The target is a DUF559 domain-containing protein from Aliivibrio.

Target sequence: MTLIYNKSKHKTLRQKLRSEVPTAERVLWNKLRRNQLNVKFRRQYGIGRYVCDFYNAEYKLVIELDGDSHFTPEAENYDAIRNEYMRNLGMSVLRFTNQDIMNNINGVIEFILIHIDQLKSE

Starting antibody Fv, numbered sequentially along each chain: VH: QVQLQQWGAGLLKPSETLSLTCAVYGGSIIGHSLSWIRQPPGKGLEWIGEIYPSGRTNYNPSLKSRVTMSVDTSKNQFSLKVSSVTAADTAVYFCARAEIITYEMDVWGKGTTVTVSS VL: QSVLTQPPSASGTPGQRVSISCSGSSSNIGFTDVWWYQQLPGTAPKLLIFRTDERPSGVPDRFSGSKSGTSASLAISGLRSEDEADYYCAANEVLTNALVFGTGTKVTVL

The two are predicted to dock like this:
Amino acid sequence: MTLIYNKSKHKTLRQKLRSEVPTAERVLWNKLRRNQLNVKFRRQYGIGRYVCDFYNAEYKLVIELDGDSHFTPEAENYDAIRNEYMRNLGMSVLRFTNQDIMNNINGVIEFILIHIDQLKSE
Amino acid sequence: QVQLQQWGAGLLKPSETLSLTCAVYGGSIIGHSLSWIRQPPGKGLEWIGEIYPSGRTNYNPSLKSRVTMSVDTSKNQFSLKVSSVTAADTAVYFCARAEIITYEMDVWGKGTTVTVSS
Amino acid sequence: QSVLTQPPSASGTPGQRVSISCSGSSSNIGFTDVWWYQQLPGTAPKLLIFRTDERPSGVPDRFSGSKSGTSASLAISGLRSEDEADYYCAANEVLTNALVFGTGTKVTVL
Repeated sequence: MTLIYNKSKHKTLRQKLRSEVPTAERVLWNKLRRNQLNVKFRRQYGIGRYVCDFYNAEYKLVIELDGDSHFTPEAENYDAIRNEYMRNLGMSVLRFTNQDIMNNINGVIEFILIHIDQLKSE
Repeated sequence: QVQLQQWGAGLLKPSETLSLTCAVYGGSIIGHSLSWIRQPPGKGLEWIGEIYPSGRTNYNPSLKSRVTMSVDTSKNQFSLKVSSVTAADTAVYFCARAEIITYEMDVWGKGTTVTVSS
Repeated sequence: QSVLTQPPSASGTPGQRVSISCSGSSSNIGFTDVWWYQQLPGTAPKLLIFRTDERPSGVPDRFSGSKSGTSASLAISGLRSEDEADYYCAANEVLTNALVFGTGTKVTVL
């Protein structure tokens, strides 16, 4: 278990909306693209009125990456609204932090595969 | 072809409740939401809100306190109520069906003119 | 309340290219897709563009959409007299989970 004690400034939701986090997105996309997990993902894909980071249509699986500003009240409210919207469309949502991606990409991929396997048995 | 038919009272007095119904013919409501959009005379479009076949709703925050939407899935009918109307609610009211994945509003009703008199 | 701003009018002669801008913010156009609607006089709106740049079946390829930053654009190439209409952009305001329409642009064919 990695315990994180760094409570330095978190970006507000507006700062998050203005700043991209392309490094974590690119790292994960490099593992998802070209059907590498035997399922097809699209990135920056429009679902209803929202755009999600990654989407698999076969299992209705949405993957969202949370930047460093995820832990502010504004970011938590935005995420709650977004998650509720996606759930109301019948989507399964997995969320990862930038640190999850950058520090444990193999664990992230394993977690995704386990969840895909669970969705297959439903 | 899928069609939307609208009906409801077109002339109201201030403080009354606007009530409109929209029915979907020739197609399924499954996998779609229904939106209500209004257009005051000579003005632009204003989204009022949306409802899903489950009954789940999302409303325009500027209208949320006065708006109620409902669905009767056995009849493929959707209703809009706007309480406490004023002259500012005078508009043409449209219903429109949206596919839930693309949010394409590809089918619209012809509109219902609602006038709030003095 | 969020507003998507469009020029009130645009014009061109037949065959010209006309572009309509739609200005929003980071919490709508900057973060989500853009839809475009055409409204002929006395009729309901008709969808022209979804997902920023995709056309529904039956919409000619002379209509195209794009976005950059917090702004979007609809382009009409090969302008025809039947394109004379009002045009509205729309986007989701993510802070309120509400669809927002643009102010509208009247296109006149000279």

All structures and binding outcomes described here are computed, and none has been checked by experiment.

The first mutant, L:R51→Q, is predicted to bind more weakly than its parent, the best design so far (L: and H: mark the light and heavy chains; target residues have no prefix). In CDR-L2, the arginine lies against Y45 and hydrogen-bonds to it and to the G46 backbone. The shorter, neutral glutamine yields no reliable model of the complex.

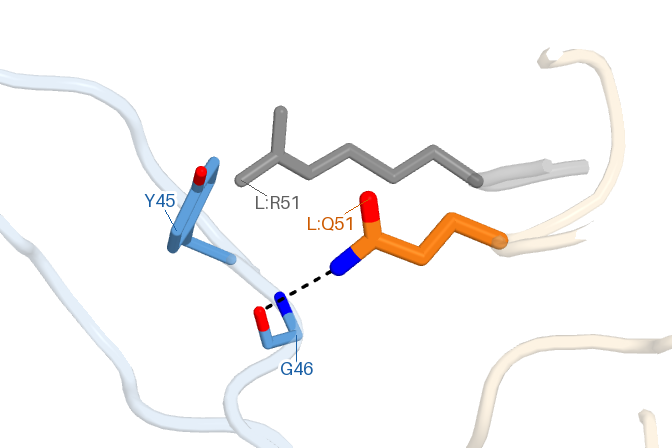
L:R51→Q beside Y45 and G46, with the old side chain gray, the new one orange and target residues blue. In every panel, a dashed line is a polar contact in that particular model; the text follows the consensus of the predictions, so the two can differ.

With L:D33→F in CDR-L1, predicted affinity is lower. The aspartate only grazes G46 and V51, yet the phenylalanine mutant cannot be placed with confidence. Such sparse contacts do not explain the loss, although there may be too little room for a ring.

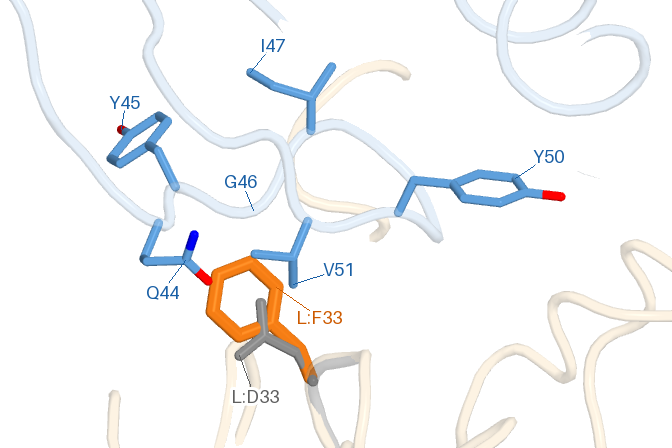
L:D33→F laid onto the parent's pose, near G46, Y50 and V51.

The modelled interface deteriorates with L:N92→D in CDR-L3. Asparagine rests against R49 and hydrogen-bonds to its side chain and backbone, whereas aspartate leaves the binding mode uncertain. A negative charge might seem to suit arginine, but a carboxylate cannot donate a hydrogen bond as the amide probably does here.

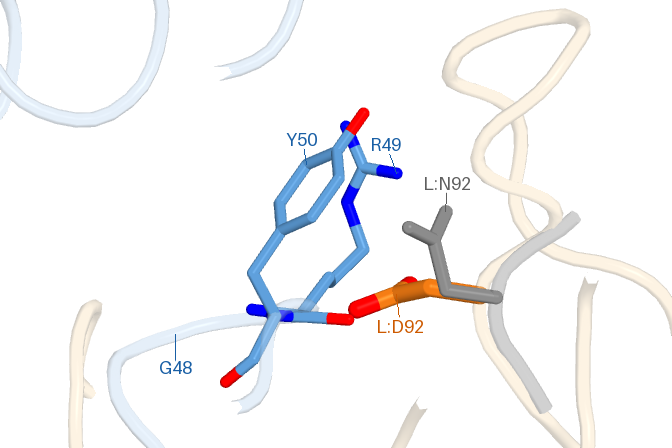
L:N92→D superimposed on the parent complex, with G48, R49 and Y50.

H:R56→S, in CDR-H2, is predicted to bind far more tightly. A salt bridge to the helical residue E84 gives way to a hydrogen bond with N88. Elsewhere, H:Y52 settles against N88, H:Y103 gains a hydrogen bond to R49, and the L:V94 backbone gains one to Y50, while L:N97 loses its bond to Y50. Removing the long side chain may let the whole antibody seat better. This mutant becomes the parent.

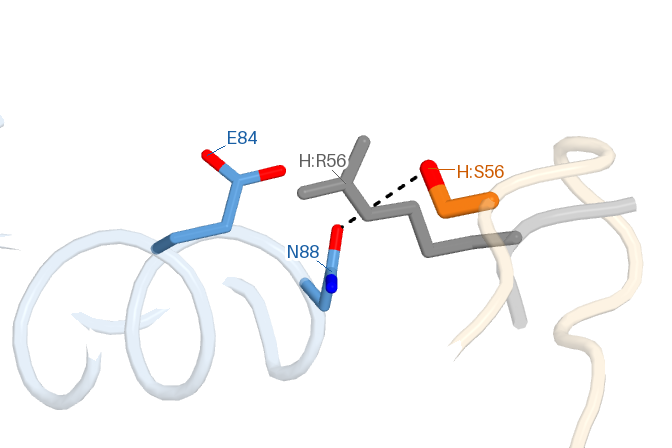
H:R56→S beside E84 and N88.

Predicted affinity is lower for H:I101→F in CDR-H3. The residue keeps its backbone hydrogen bond with G48, and the new ring reaches I47, Y55, L89 and M91. Its neighbours rearrange, however: H:I100 trades its backbone bond with G48 for one with Y85, H:Y52 moves from N88 and L89 to Y85, and H:S56 gains a bond to E84. The added hydrophobic contact apparently fails to repay this disturbance.

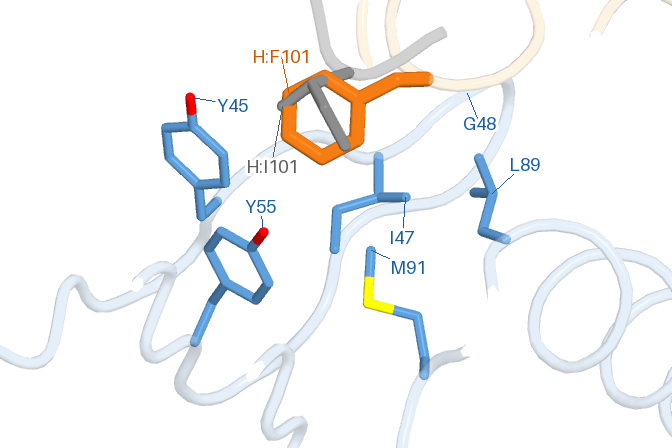
H:I101→F among I47, G48, Y55, L89 and M91.

With H:S56→T, the modelled interface deteriorates sharply. Serine hydrogen-bonds to N88; threonine retains a hydroxyl but gives no dependable pose. Its branching methyl group may crowd the target helix, consistent with the advantage of serine over arginine.

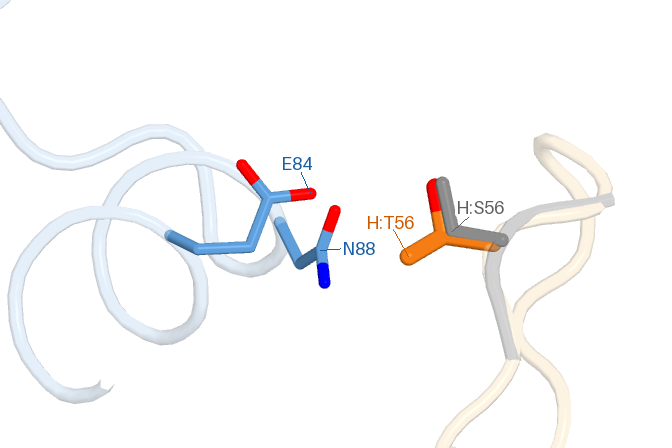
H:S56→T laid onto the parent's pose, beside E84 and N88.

With L:F31→S in CDR-L1, the modelled interface improves. Phenylalanine leans on Y78, while serine merely brushes V51. No new interaction accounts for the gain, though a small polar residue may be easier to accommodate at this edge of the site. The mutation joins H:R56→S in the parent.

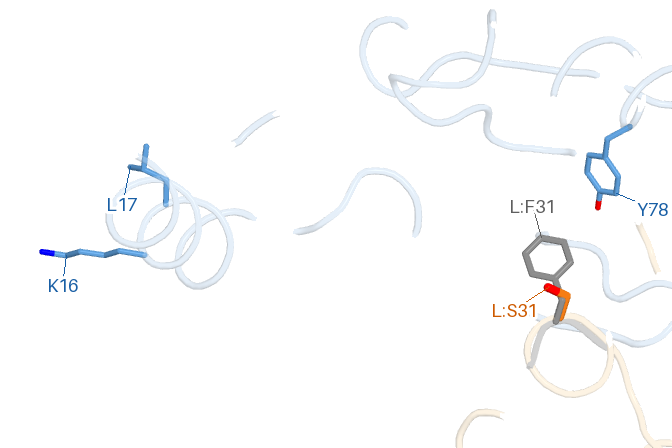
L:F31→S with K16, L17 and Y78.

The L:N92→W mutant is predicted to bind much more weakly. Tryptophan still touches R49 but makes none of asparagine's hydrogen bonds. Although L:R51 gains contact with G46, H:Y52 leaves N88 and L89, and H:S56 loses its bond to N88. The bulky indole thus seems to cost both local polar bonding and the fit of the heavy chain.

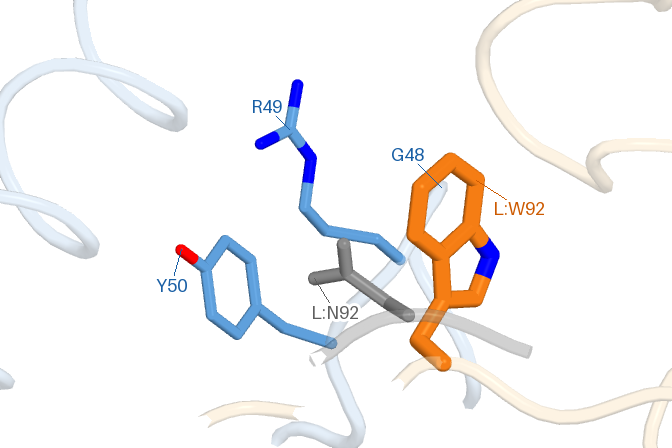
L:N92→W next to G48, R49 and Y50.

For L:L99→I in CDR-L3, predicted affinity is lower. Either isomer lies against R49, but in the mutant H:Y52 no longer meets N88. Branching closer to the backbone may subtly alter how the antibody sits, though the local contacts offer no clear explanation.

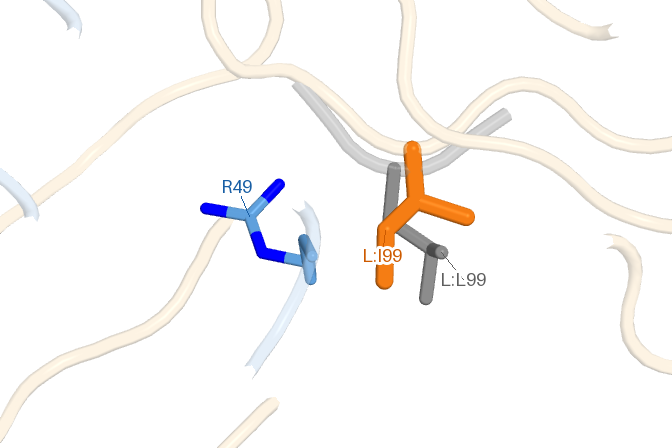
L:L99→I beside R49.

L:N97→M, in the same loop, is expected to bind more weakly. Methionine preserves the backbone hydrogen bond to R49 and the contacts with Y50 and Y85. It also reaches I81, and L:N92 gains contact with Y50. The side-chain hydrogen bond to R49 disappears, however, and appears to be worth more than the extra packing.

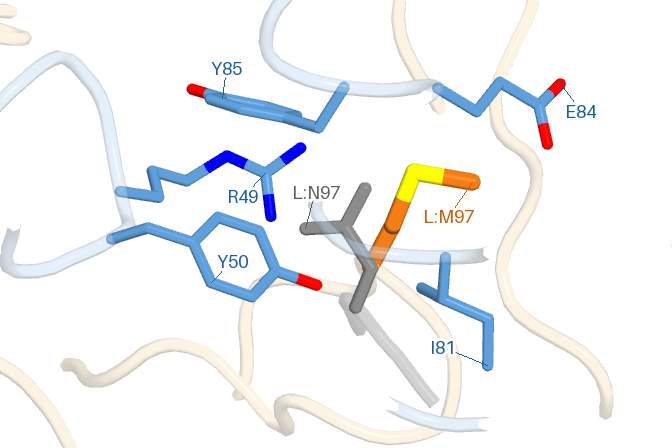
L:N97→M among R49, Y50, I81 and Y85.

Predicted affinity is far lower with L:N92→Y. Where asparagine hydrogen-bonds to R49, tyrosine produces no convincing bound arrangement. Taken with aspartate and tryptophan, this suggests that the position needs a compact amide able to both donate and accept hydrogen bonds.

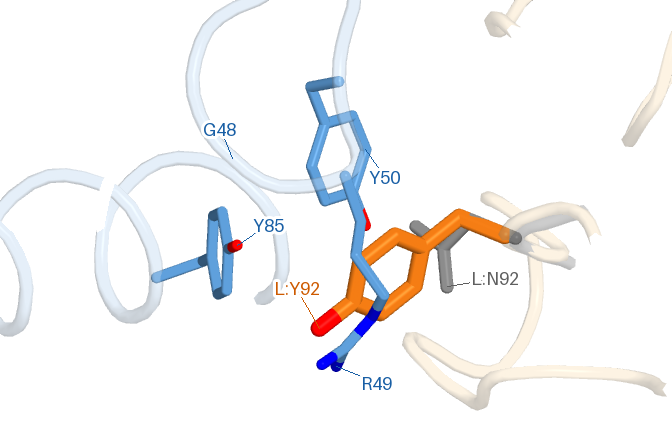
L:N92→Y superimposed on the parent complex, with G48, R49, Y50 and Y85.

H:Y103→F in CDR-H3 leaves predicted affinity essentially unchanged. The ring still covers G48 and R49, and only the hydrogen bond to R49 is lost, so the hydroxyl seems to contribute little. The parent keeps its tyrosine.

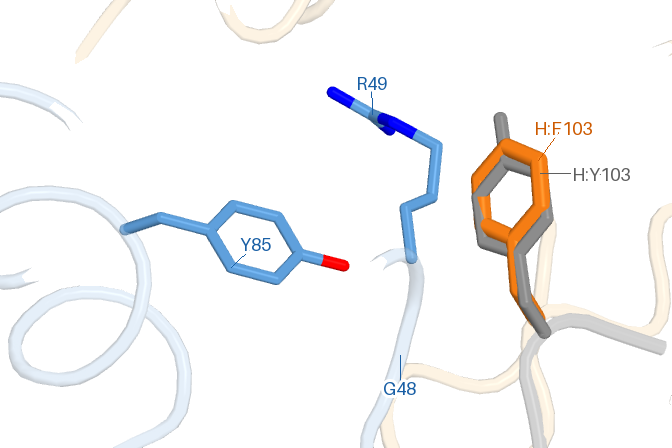
H:Y103→F with G48, R49 and Y85.

The modelled interface deteriorates greatly with L:R51→L. Leucine touches G46 but gives up arginine's contact with Y45 and its hydrogen bond to the G46 backbone. Since polar glutamine also fares poorly, the position probably depends on arginine's reach and its flat, charged guanidinium group.

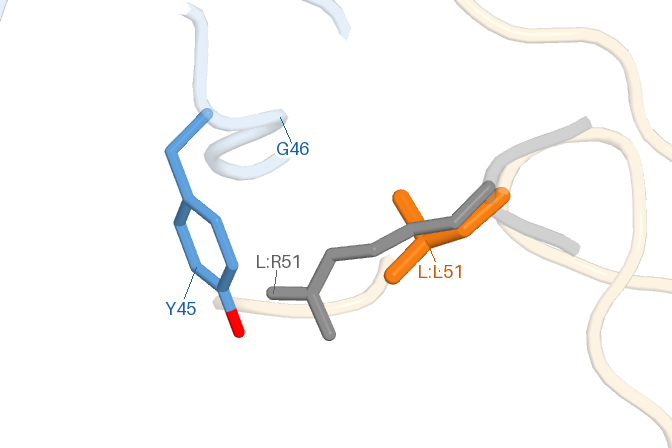
L:R51→L beside Y45 and G46.

H:Y103→L is predicted to bind far more weakly. The tyrosine ring spreads over G48 and R49, and with leucine in its place no trustworthy pose emerges. Given that phenylalanine is tolerated, a flat aromatic face appears to matter more than hydrophobicity alone.

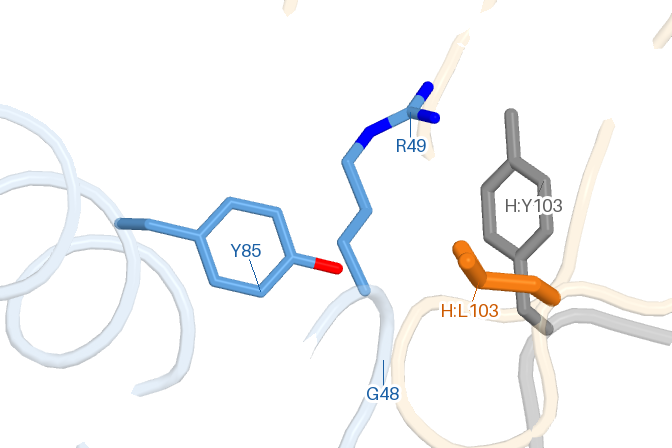
H:Y103→L laid onto the parent's pose, near G48, R49 and Y85.

With H:S56→A, the modelled interface holds steady. Alanine cannot form serine's hydrogen bond and scarcely reaches N88. The benefit of replacing arginine therefore probably comes from small size rather than from that bond. Serine stays in the parent.

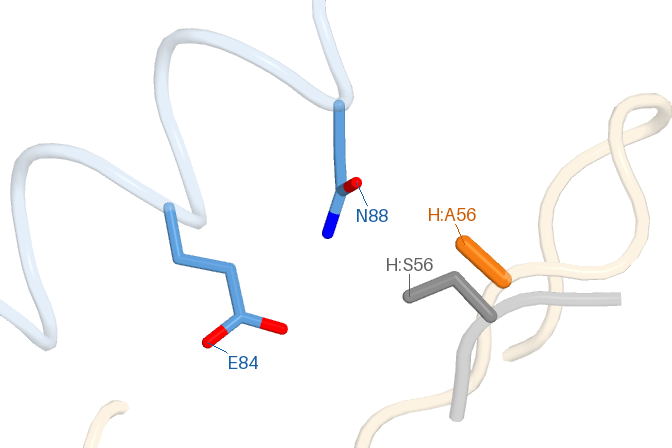
H:S56→A beside E84 and N88.

For L:T32→I in CDR-L1, predicted affinity is much lower. Threonine makes only glancing contact with R49 and V51, whereas isoleucine meets the target's M102 and N103 in a shifted pose. H:I100 loses its backbone bond with G48, L:R51 parts from Y45, and L:L99 from R49. The larger, nonpolar side chain may fit the original orientation poorly or favor a competing patch.

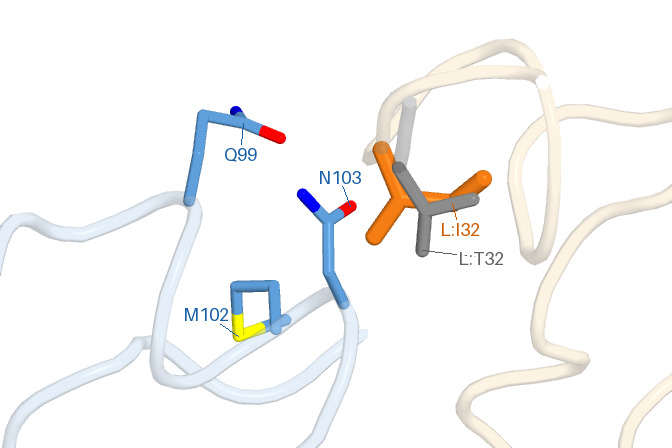
L:T32→I with the parent laid onto the mutant's pose, near the target's Q99, M102 and N103.

The best design of the series carries H:R56→S and L:F31→S. It is predicted to bind far more tightly than the starting antibody, and its interface is modelled with moderate confidence.

Final design: VH: QVQLQQWGAGLLKPSETLSLTCAVYGGSIIGHSLSWIRQPPGKGLEWIGEIYPSGSTNYNPSLKSRVTMSVDTSKNQFSLKVSSVTAADTAVYFCARAEIITYEMDVWGKGTTVTVSS VL: QSVLTQPPSASGTPGQRVSISCSGSSSNIGSTDVWWYQQLPGTAPKLLIFRTDERPSGVPDRFSGSKSGTSASLAISGLRSEDEADYYCAANEVLTNALVFGTGTKVTVL

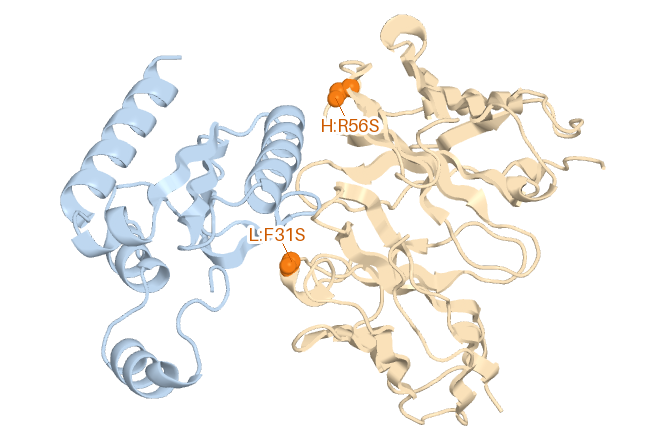
The whole final complex, with the target pale blue, the antibody pale orange and the side chains changed by H:R56→S and L:F31→S as orange spheres.

The predictions favor a binder built around the target's G48–R49 loop. R49 forms a salt bridge with H:E50 and is best served by asparagines at L:92 and L:97, leucine at L:99, and tyrosine or phenylalanine at H:103. The backbones of H:I100 and H:I101 hold G48. On one flank, arginine is preferred at L:51, against Y45 and G46. Toward the helix, L:V94 meets Y50 and Y78, and H:Y52 rests on N88 and L89.

Around this core, the models prefer small side chains: serine or alanine at H:56, and the polar serine, threonine and aspartate at L:31, L:32 and L:33. They disfavor length or branching at H:56, hydrophobic bulk at those CDR-L1 positions, and aromatic rings at L:92 or H:101. Extra packing is best avoided when it costs the backbone bonds to G48 or the amide bonds to R49.